# Fitting a nanobody to immunity protein 7

A protein surface that mixes charged side chains, hydrophobic ones and exposed backbone poses a problem of balance. Covering nonpolar groups is generally favorable, but polar groups stripped of water need new partners. The site considered here, spread over helix and strand on immunity protein 7 of a Streptosporangiales polymorphic toxin system, is such a surface.

Target sequence, possibly one domain of the protein: MGIWVYIRGWLEFSGQREEAERIIRQGEIQGWTFPSGGWLDAACYARAVREHEVHEVLEQVRQIAMLPAIDEDDDRVCGLFLAFHEVHGQTEWQVRDGELIVGPAPPRYDYLRR

Starting nanobody sequence: EVQLLESGGGLVQPGGSLRLSCAASGFTFSWYQMSWVRQAPGKGPEWVSAISGHGKHIDYADSVKGRFTISRDNSKNTLYLQMNSLRAEDTAVYYCAKDGEFSTRIEEYRGQGTLVTVSS

Structure prediction before any mutation:
Amino acid sequence: MGIWVYIRGWLEFSGQREEAERIIRQGEIQGWTFPSGGWLDAACYARAVREHEVHEVLEQVRQIAMLPAIDEDDDRVCGLFLAFHEVHGQTEWQVRDGELIVGPAPPRYDYLRR
Amino acid sequence: EVQLLESGGGLVQPGGSLRLSCAASGFTFSWYQMSWVRQAPGKGPEWVSAISGHGKHIDYADSVKGRFTISRDNSKNTLYLQMNSLRAEDTAVYYCAKDGEFSTRIEEYRGQGTLVTVSS
Repeated sequence: MGIWVYIRGWLEFSGQREEAERIIRQGEIQGWTFPSGGWLDAACYARAVREHEVHEVLEQVRQIAMLPAIDEDDDRVCGLFLAFHEVHGQTEWQVRDGELIVGPAPPRYDYLRR
Repeated sequence: EVQLLESGGGLVQPGGSLRLSCAASGFTFSWYQMSWVRQAPGKGPEWVSAISGHGKHIDYADSVKGRFTISRDNSKNTLYLQMNSLRAEDTAVYYCAKDGEFSTRIEEYRGQGTLVTVSS
């Protein structure tokens, strides 16, 4: 049996959605959805992946995090993911300020480990 | 192709200081968060600190806050850890890691690590 990692989260765009979709389509990683709605321009991710596939998800998220601001207010892509590794526990992935930041998740998120 | 080489460890007395370095190659260094992980004798790996690709975001384990400072020089592809006010419990082999890579299996880290021993 391989090791599973359960990844869920979202990204919010301020004009970068079209380029983010292009990055996602270039890869073969499944699990992205683009909810329709008037208030939030976002992409959501929810998928269990094998441990060796996590790097591919991280690379997509990093490429999207690095997308430049388009507006005068310098608004970059932002988002949050929780990734539960069956062996190593839960990590938090923050997308902000043009970067992807990965660290231990605070214990208050333990209820999402499924 | 990714290579990480830790250096700067040694023997110091409690209260002393050391500066660790991690030379990186085989990837675009400034794109990636880097972190320090340590493994004390007989224990599993412990996350120590992380710094974002351009250095805008830094975080530390509670056990080292105020004593350790992570930094990077993207022009030299090098990650640093300044360790001050060292204590016996800081004795460990220190590894650098690219991205958010963390493993409970020490053999999965890319470098050989650098040994820090804090002893009277």

All structures are predicted and every effect comes from comparing computed interfaces, so nothing here is measured. Numbering runs sequentially along each chain, without an antibody scheme, and residues belong to the binder unless marked as the target's.

All three binding loops, the CDRs, reach the site at the start. CDR1 lies against target helix residues E59, R62 and M66, CDR2 meets the target around D97, E99 and I101, and CDR3 reaches target R62 and H88. Each round tests one replacement in the running best, which is initially the starting design.

## 1. Q33→I

Q33 in CDR1 rests against target I101 and hydrogen-bonds to the backbone of target V102. The isoleucine variant shows a loss of predicted affinity and is set aside. It has no reliably modelled pose, but isoleucine lacks a polar group, so the missing hydrogen bond is a plausible cause.

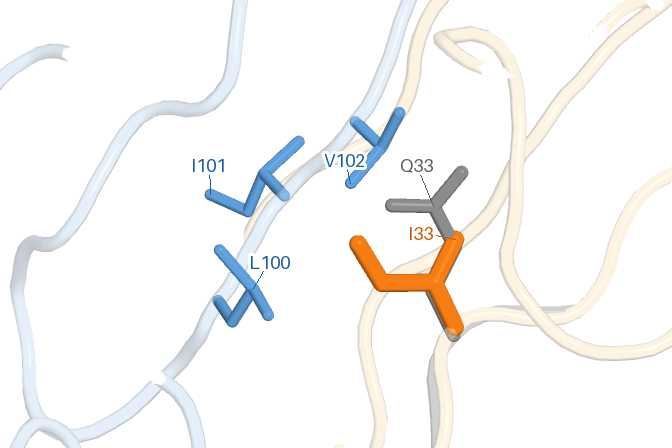
Q33→I laid onto the earlier pose, with the old side chain in gray, the new one in orange, and target L100, I101 and V102 in blue. Each close-up shows one of several predicted models, with close polar atoms joined by dashes; the text goes by what most predictions agree on, which may be fewer bonds.

## 2. R105→Y

R105 in CDR3 only grazes target E51. This replacement improves predicted affinity and joins the running best. Y105 lies against target E51, H85 and H88, while F102 gains contact with target G103 and Q33 loses its packing against target I101. An aromatic ring probably suits these histidines better than a flexible arginine that makes little use of its charge.

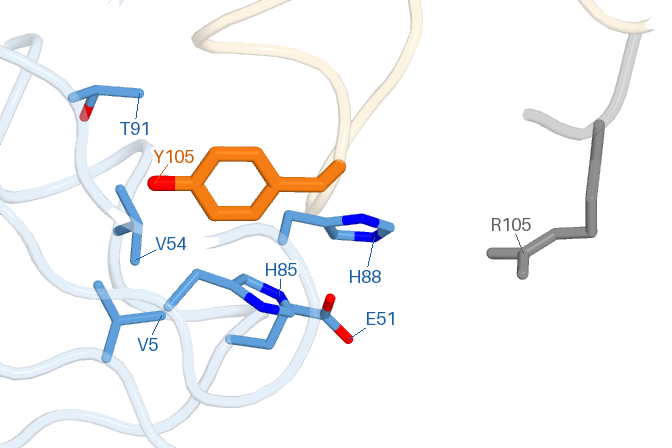
R105→Y near target E51, H85 and H88, with the old binder laid onto the new pose.

## 3. F102→Y

F102 in CDR3 covers target T91, V102, G103 and P104. Tyrosine leaves the modelled hold about as it was, so phenylalanine stays. Y102 merely brushes target T91 and V102, while Y109 settles against target H55. Either that contact compensates or close packing at 102 matters little.

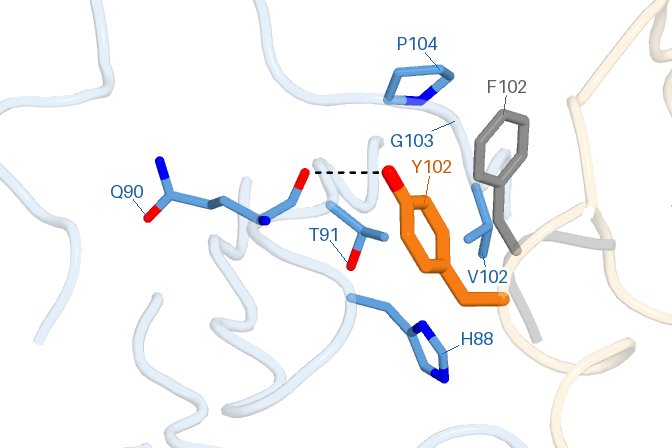
F102→Y beside target T91, V102, G103 and P104.

## 4. G53→H

G53 in CDR2 hydrogen-bonds through its backbone to target E99. The histidine variant brings a large loss of predicted affinity, and glycine is retained. The variant cannot be placed with confidence. Glycine needs little room and allows unusual backbone angles, and either property may help this loop approach the carboxylate.

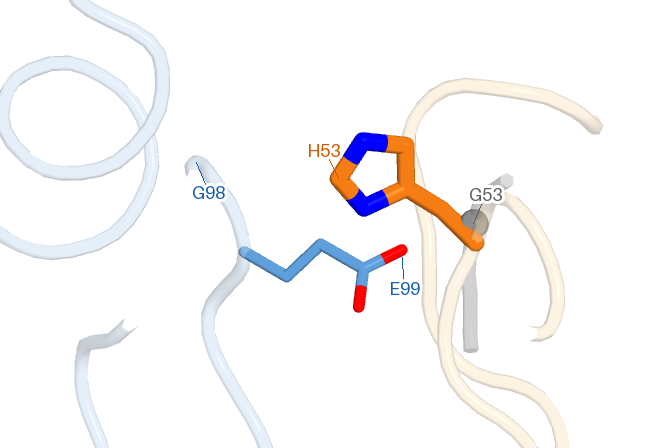
G53→H beside target G98 and E99.

## 5. S52→Y

S52 in CDR2 also hydrogen-bonds to target E99, using its hydroxyl. Tyrosine greatly weakens computed affinity and is dropped. No dependable pose emerges. Although tyrosine has a hydroxyl too, it sits at the far end of a bulky ring and probably cannot reach the same spot.

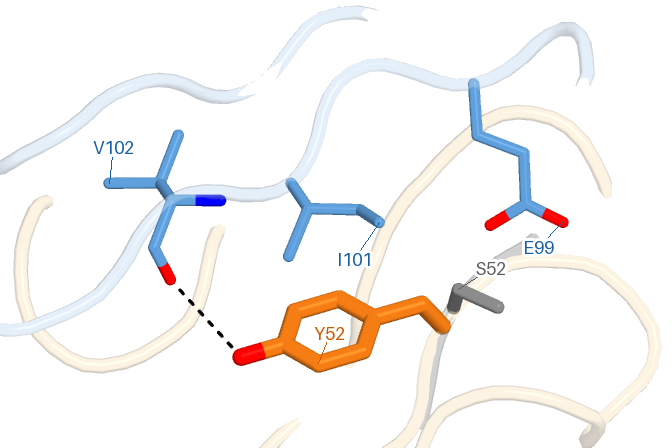
S52→Y with target E99, I101 and V102.

## 6. Y32→M

Y32 in CDR1 hydrogen-bonds to target E59 and lies against both that residue and target R62. Methionine leaves the predicted hold looser than that of the running best, so Y32 remains. The new contacts are uncertain. Methionine offers nonpolar bulk but neither a flat ring nor a hydroxyl, which may explain the loss.

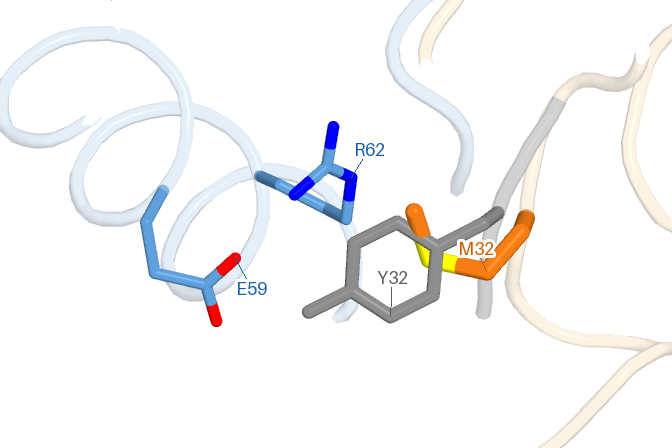
Y32→M next to target E59 and R62.

## 7. H57→V

H57 in CDR2 hydrogen-bonds to target D97 and leans on target I101. The valine variant loses predicted affinity and is not kept. V57 touches target R96 and I101, Q33 gains packing against target I101 and V102, and framework residue W47 meets target P104. The added packing apparently fails to repay the lost hydrogen bond.

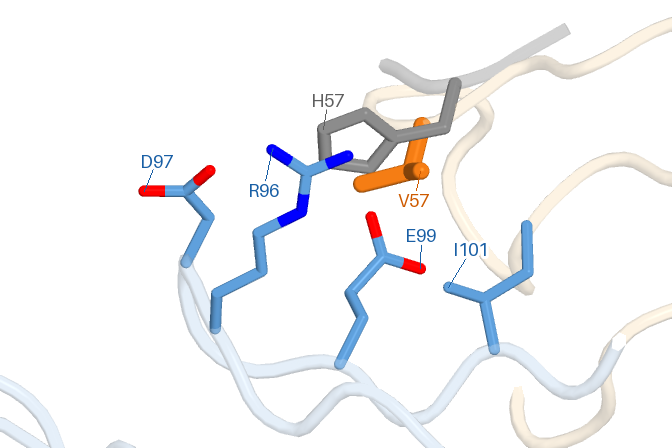
H57→V among target R96, D97, E99 and I101.

## 8. Q33→P

In the running best, Q33 hydrogen-bonds to the backbone of target V102. Proline sharply weakens expected affinity, so glutamine stays. The model offers no trustworthy pose. Like isoleucine, proline cannot supply the side-chain hydrogen bond. It also restricts the backbone and removes its NH, which may account for the heavier penalty.

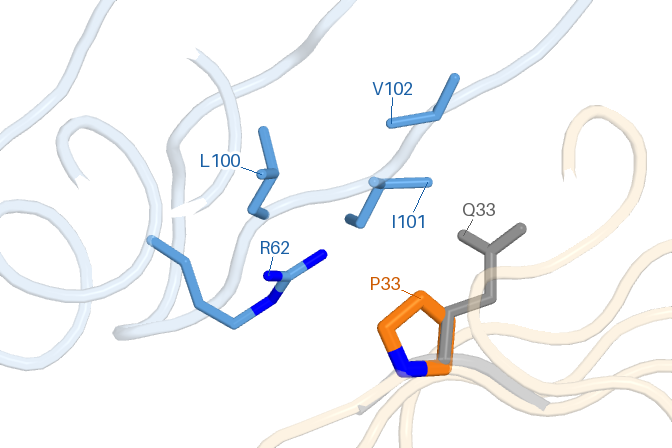
Q33→P laid onto the earlier pose, near target R62, L100, I101 and V102.

## 9. Y109→G

Y109 in CDR3 makes only glancing contact with target H55. Glycine leaves the computed hold essentially unchanged and is not adopted. G109 has no lasting contact with the target, while T104 gains a hydrogen bond to target H88. Since a whole ring can go at no clear cost, this position seems peripheral.

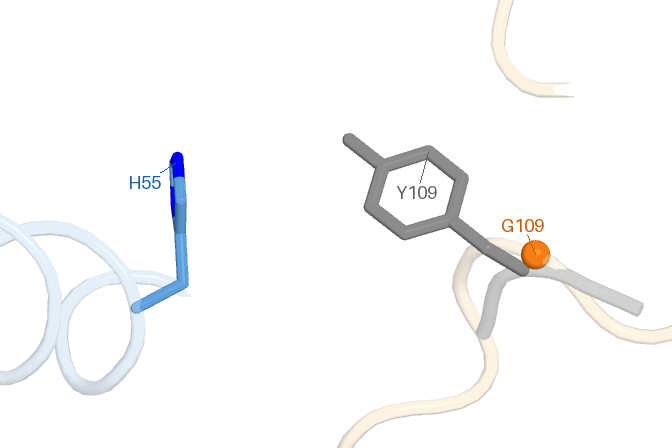
Y109→G beside target H55.

## 10. Y32→D

Y32 spans target E59 and R62, with a hydrogen bond to the glutamate. The aspartate variant shows a large loss of predicted affinity and is discarded. Its pose is unresolved. Aspartate gives up the ring and hydroxyl, as methionine does, and may fare worse because it also brings negative charge near target E59.

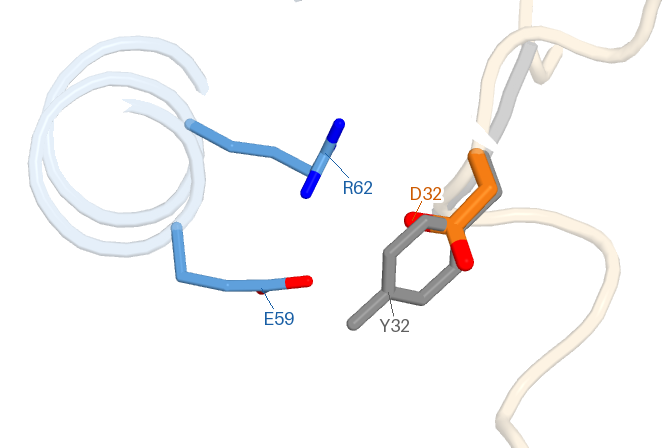
Y32→D with target E59 and R62.

## 11. H54→S

H54 in CDR2 rests on target E99 and hydrogen-bonds to it through the backbone. Serine improves modelled affinity and is carried forward alongside Y105. S54 keeps the backbone bond and adds one from its side chain. A short hydroxyl donor probably serves this carboxylate better than a ring lying against it.

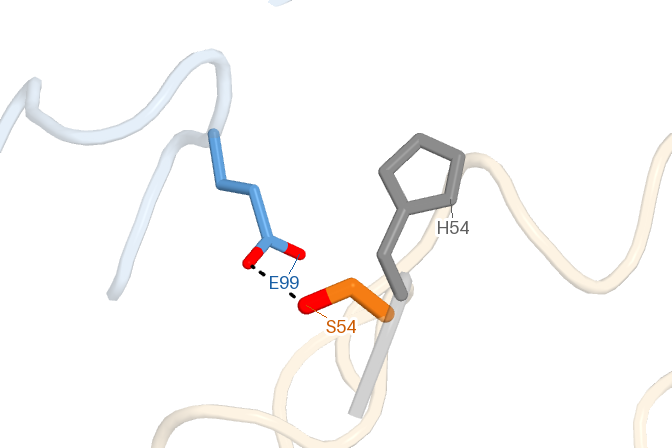
H54→S at target E99.

## 12. S103→P

S103 in CDR3 has no consistent contact with the target. Proline leaves the predicted hold much as it was, and the running best stands. P103 just reaches target V102. The loop seems to tolerate a constrained backbone here without profiting from it.

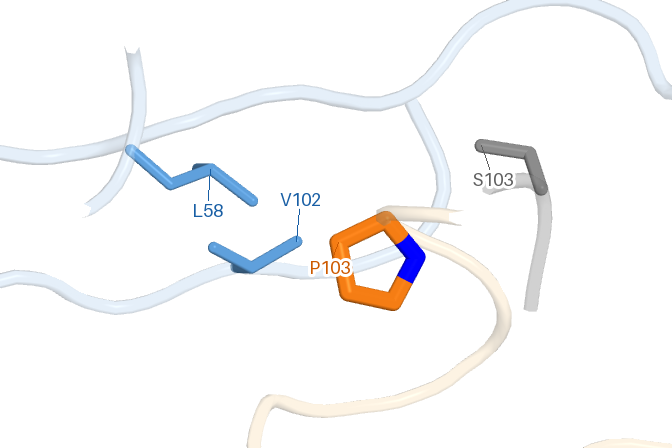
S103→P near target L58 and V102, with the old binder laid onto the new pose.

## 13. S54→R

S54 hydrogen-bonds to target E99 through both backbone and side chain. The arginine variant loses predicted affinity, so serine remains. R54 keeps the backbone bond and lies against the glutamate, but lacks the side-chain bond and comes close to target R76. The pose shifts, and F102 parts from target P104. Repulsion between the arginines and the missing hydroxyl may both contribute.

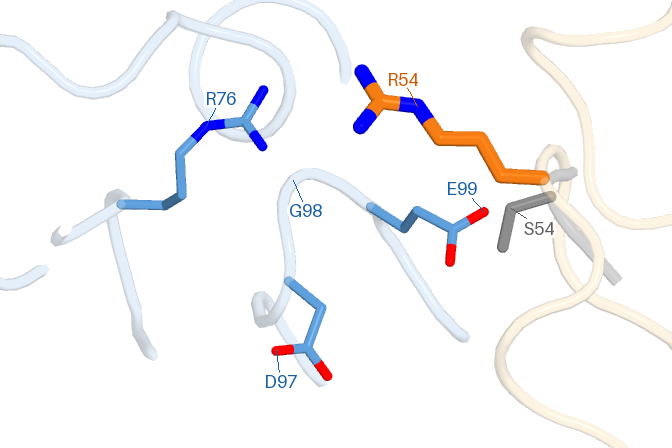
S54→R among target R76, D97, G98 and E99.

## 14. I106→W

I106 in CDR3 sits against target helix residues H55 and L58. Tryptophan leaves expected affinity about level and is not taken forward. W106 finds no stable partner on the target, and F102 loses its packing against target P104. These contacts therefore appear to contribute little.

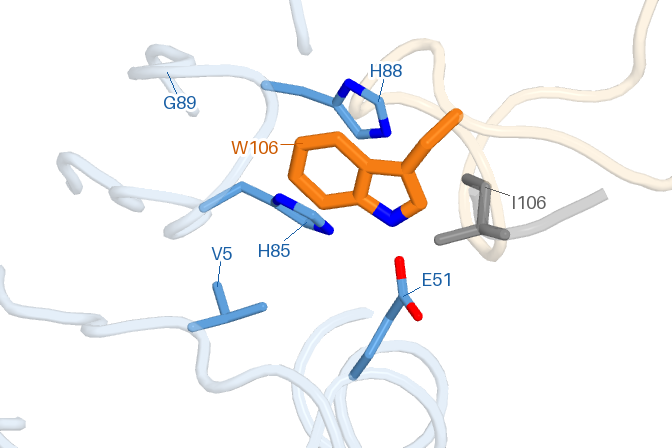
I106→W with target V5, E51, H85, H88 and G89, the old binder laid onto the new pose.

## 15. S103→L

S103 still lacks a regular partner on the target. Leucine makes the predicted hold tighter and enters the running best. L103 has no persistent target contact either, and Y105 loses its packing against target H85, so the contacts do not explain the gain. An effect on loop shape is possible, but remains conjecture.

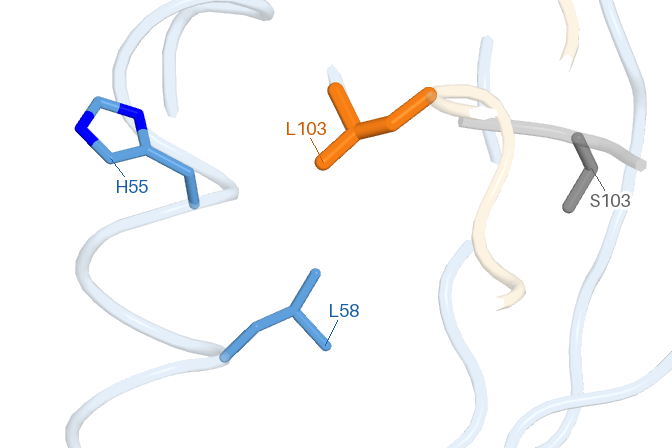
S103→L near target H55 and L58, with the old binder laid onto the new pose.

## 16. F102→R

In the running best, F102 now only skims target H88. The arginine variant shows a loss of predicted affinity and is set aside. R102 makes no sustained target contact, and the pose shifts. Given that tyrosine is tolerated, an uncharged aromatic residue may help to position this loop.

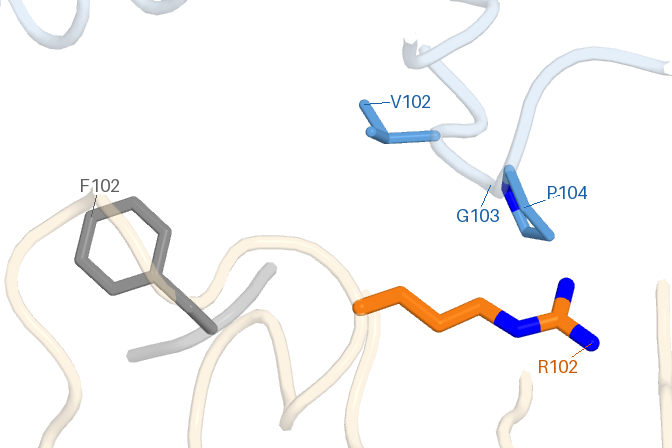
F102→R near target V102, G103 and P104, with the old binder laid onto the new pose.

## 17. G100→V

G100 in CDR3 lightly touches target V102. Valine leaves computed affinity roughly as it is, so glycine stays. V100 fits against target V102, but Q33 loses its packing there and W47 loses contact with target P104. The gain and the losses seem to cancel.

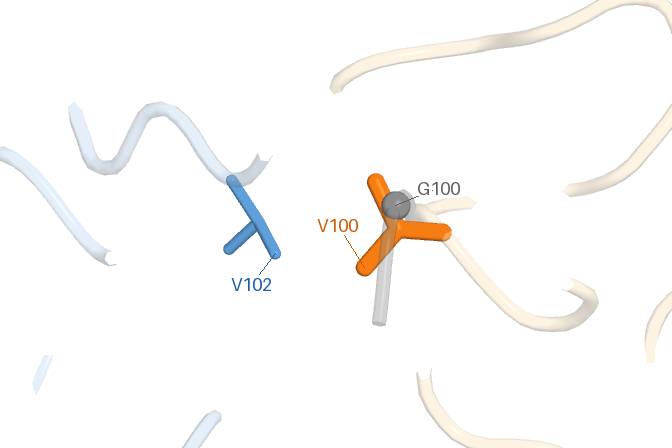
G100→V beside target V102.

## 18. H57→M

H57 retains its hydrogen bond to target D97 and its contact with target I101. Methionine leaves the modelled hold looser and is not kept. M57 lies along target R96, E99 and I101 without bonding to the aspartate. Valine and methionine differ in shape yet both fall short, which points to the polar bond as histidine's likely contribution.

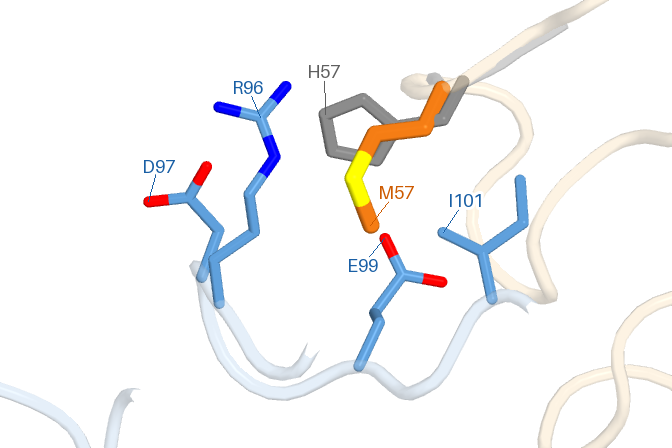
H57→M among target R96, D97, E99 and I101.

## What the predictions favor

The best design overall is H54→S + S103→L + R105→Y. Its predicted binding is far better than that of the start, although its interface is modelled with only moderate confidence.

Final sequence: EVQLLESGGGLVQPGGSLRLSCAASGFTFSWYQMSWVRQAPGKGPEWVSAISGSGKHIDYADSVKGRFTISRDNSKNTLYLQMNSLRAEDTAVYYCAKDGEFLTYIEEYRGQGTLVTVSS

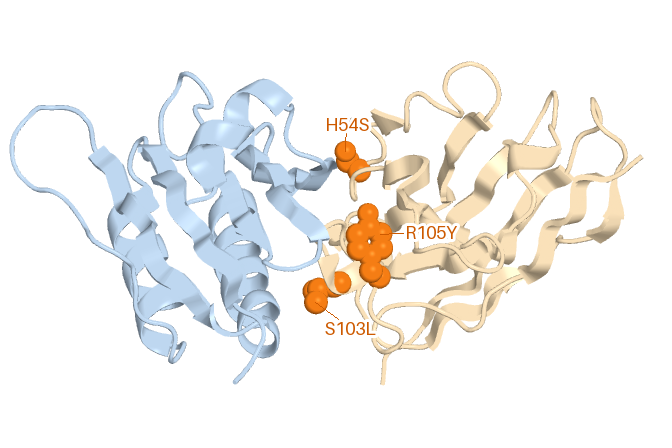
The whole final complex, with the target in pale blue, the binder in pale orange and the side chains that differ from the start as orange spheres.

The predictions favor a compact set of hydrogen-bond donors around target E99, supplied by S52, G53 and S54. Bulkier residues fare worse at all three positions, and a positive charge at 54 risks meeting target R76. Nearby, histidine at 57, which bonds to target D97, is preferred to either hydrophobic replacement.

In CDR1 they favor tyrosine at 32, with its ring against target E59 and R62 and its hydroxyl bonded to the glutamate, and glutamine at 33, bonded to the backbone of target V102. Nonpolar replacements lower predicted affinity at both positions, and aspartate at 32 and proline at 33 are especially costly.

In CDR3 they favor tyrosine at 105 against target H88, an aromatic residue over arginine at 102, and leucine at 103, for reasons the contacts leave open. Positions 100, 106 and 109 are indifferent to the replacements tried. The final model also places W31 on target M66, W47 on target P104, E101 on target L58, and D99 in a salt bridge with target R62, though close to the like charge of target E59. No round tests those positions.

Overall, the predictions for this target favor keeping closely fitted hydrogen bonds in CDR1 and CDR2, and disfavor trading them for extra bulk or hydrophobic contact.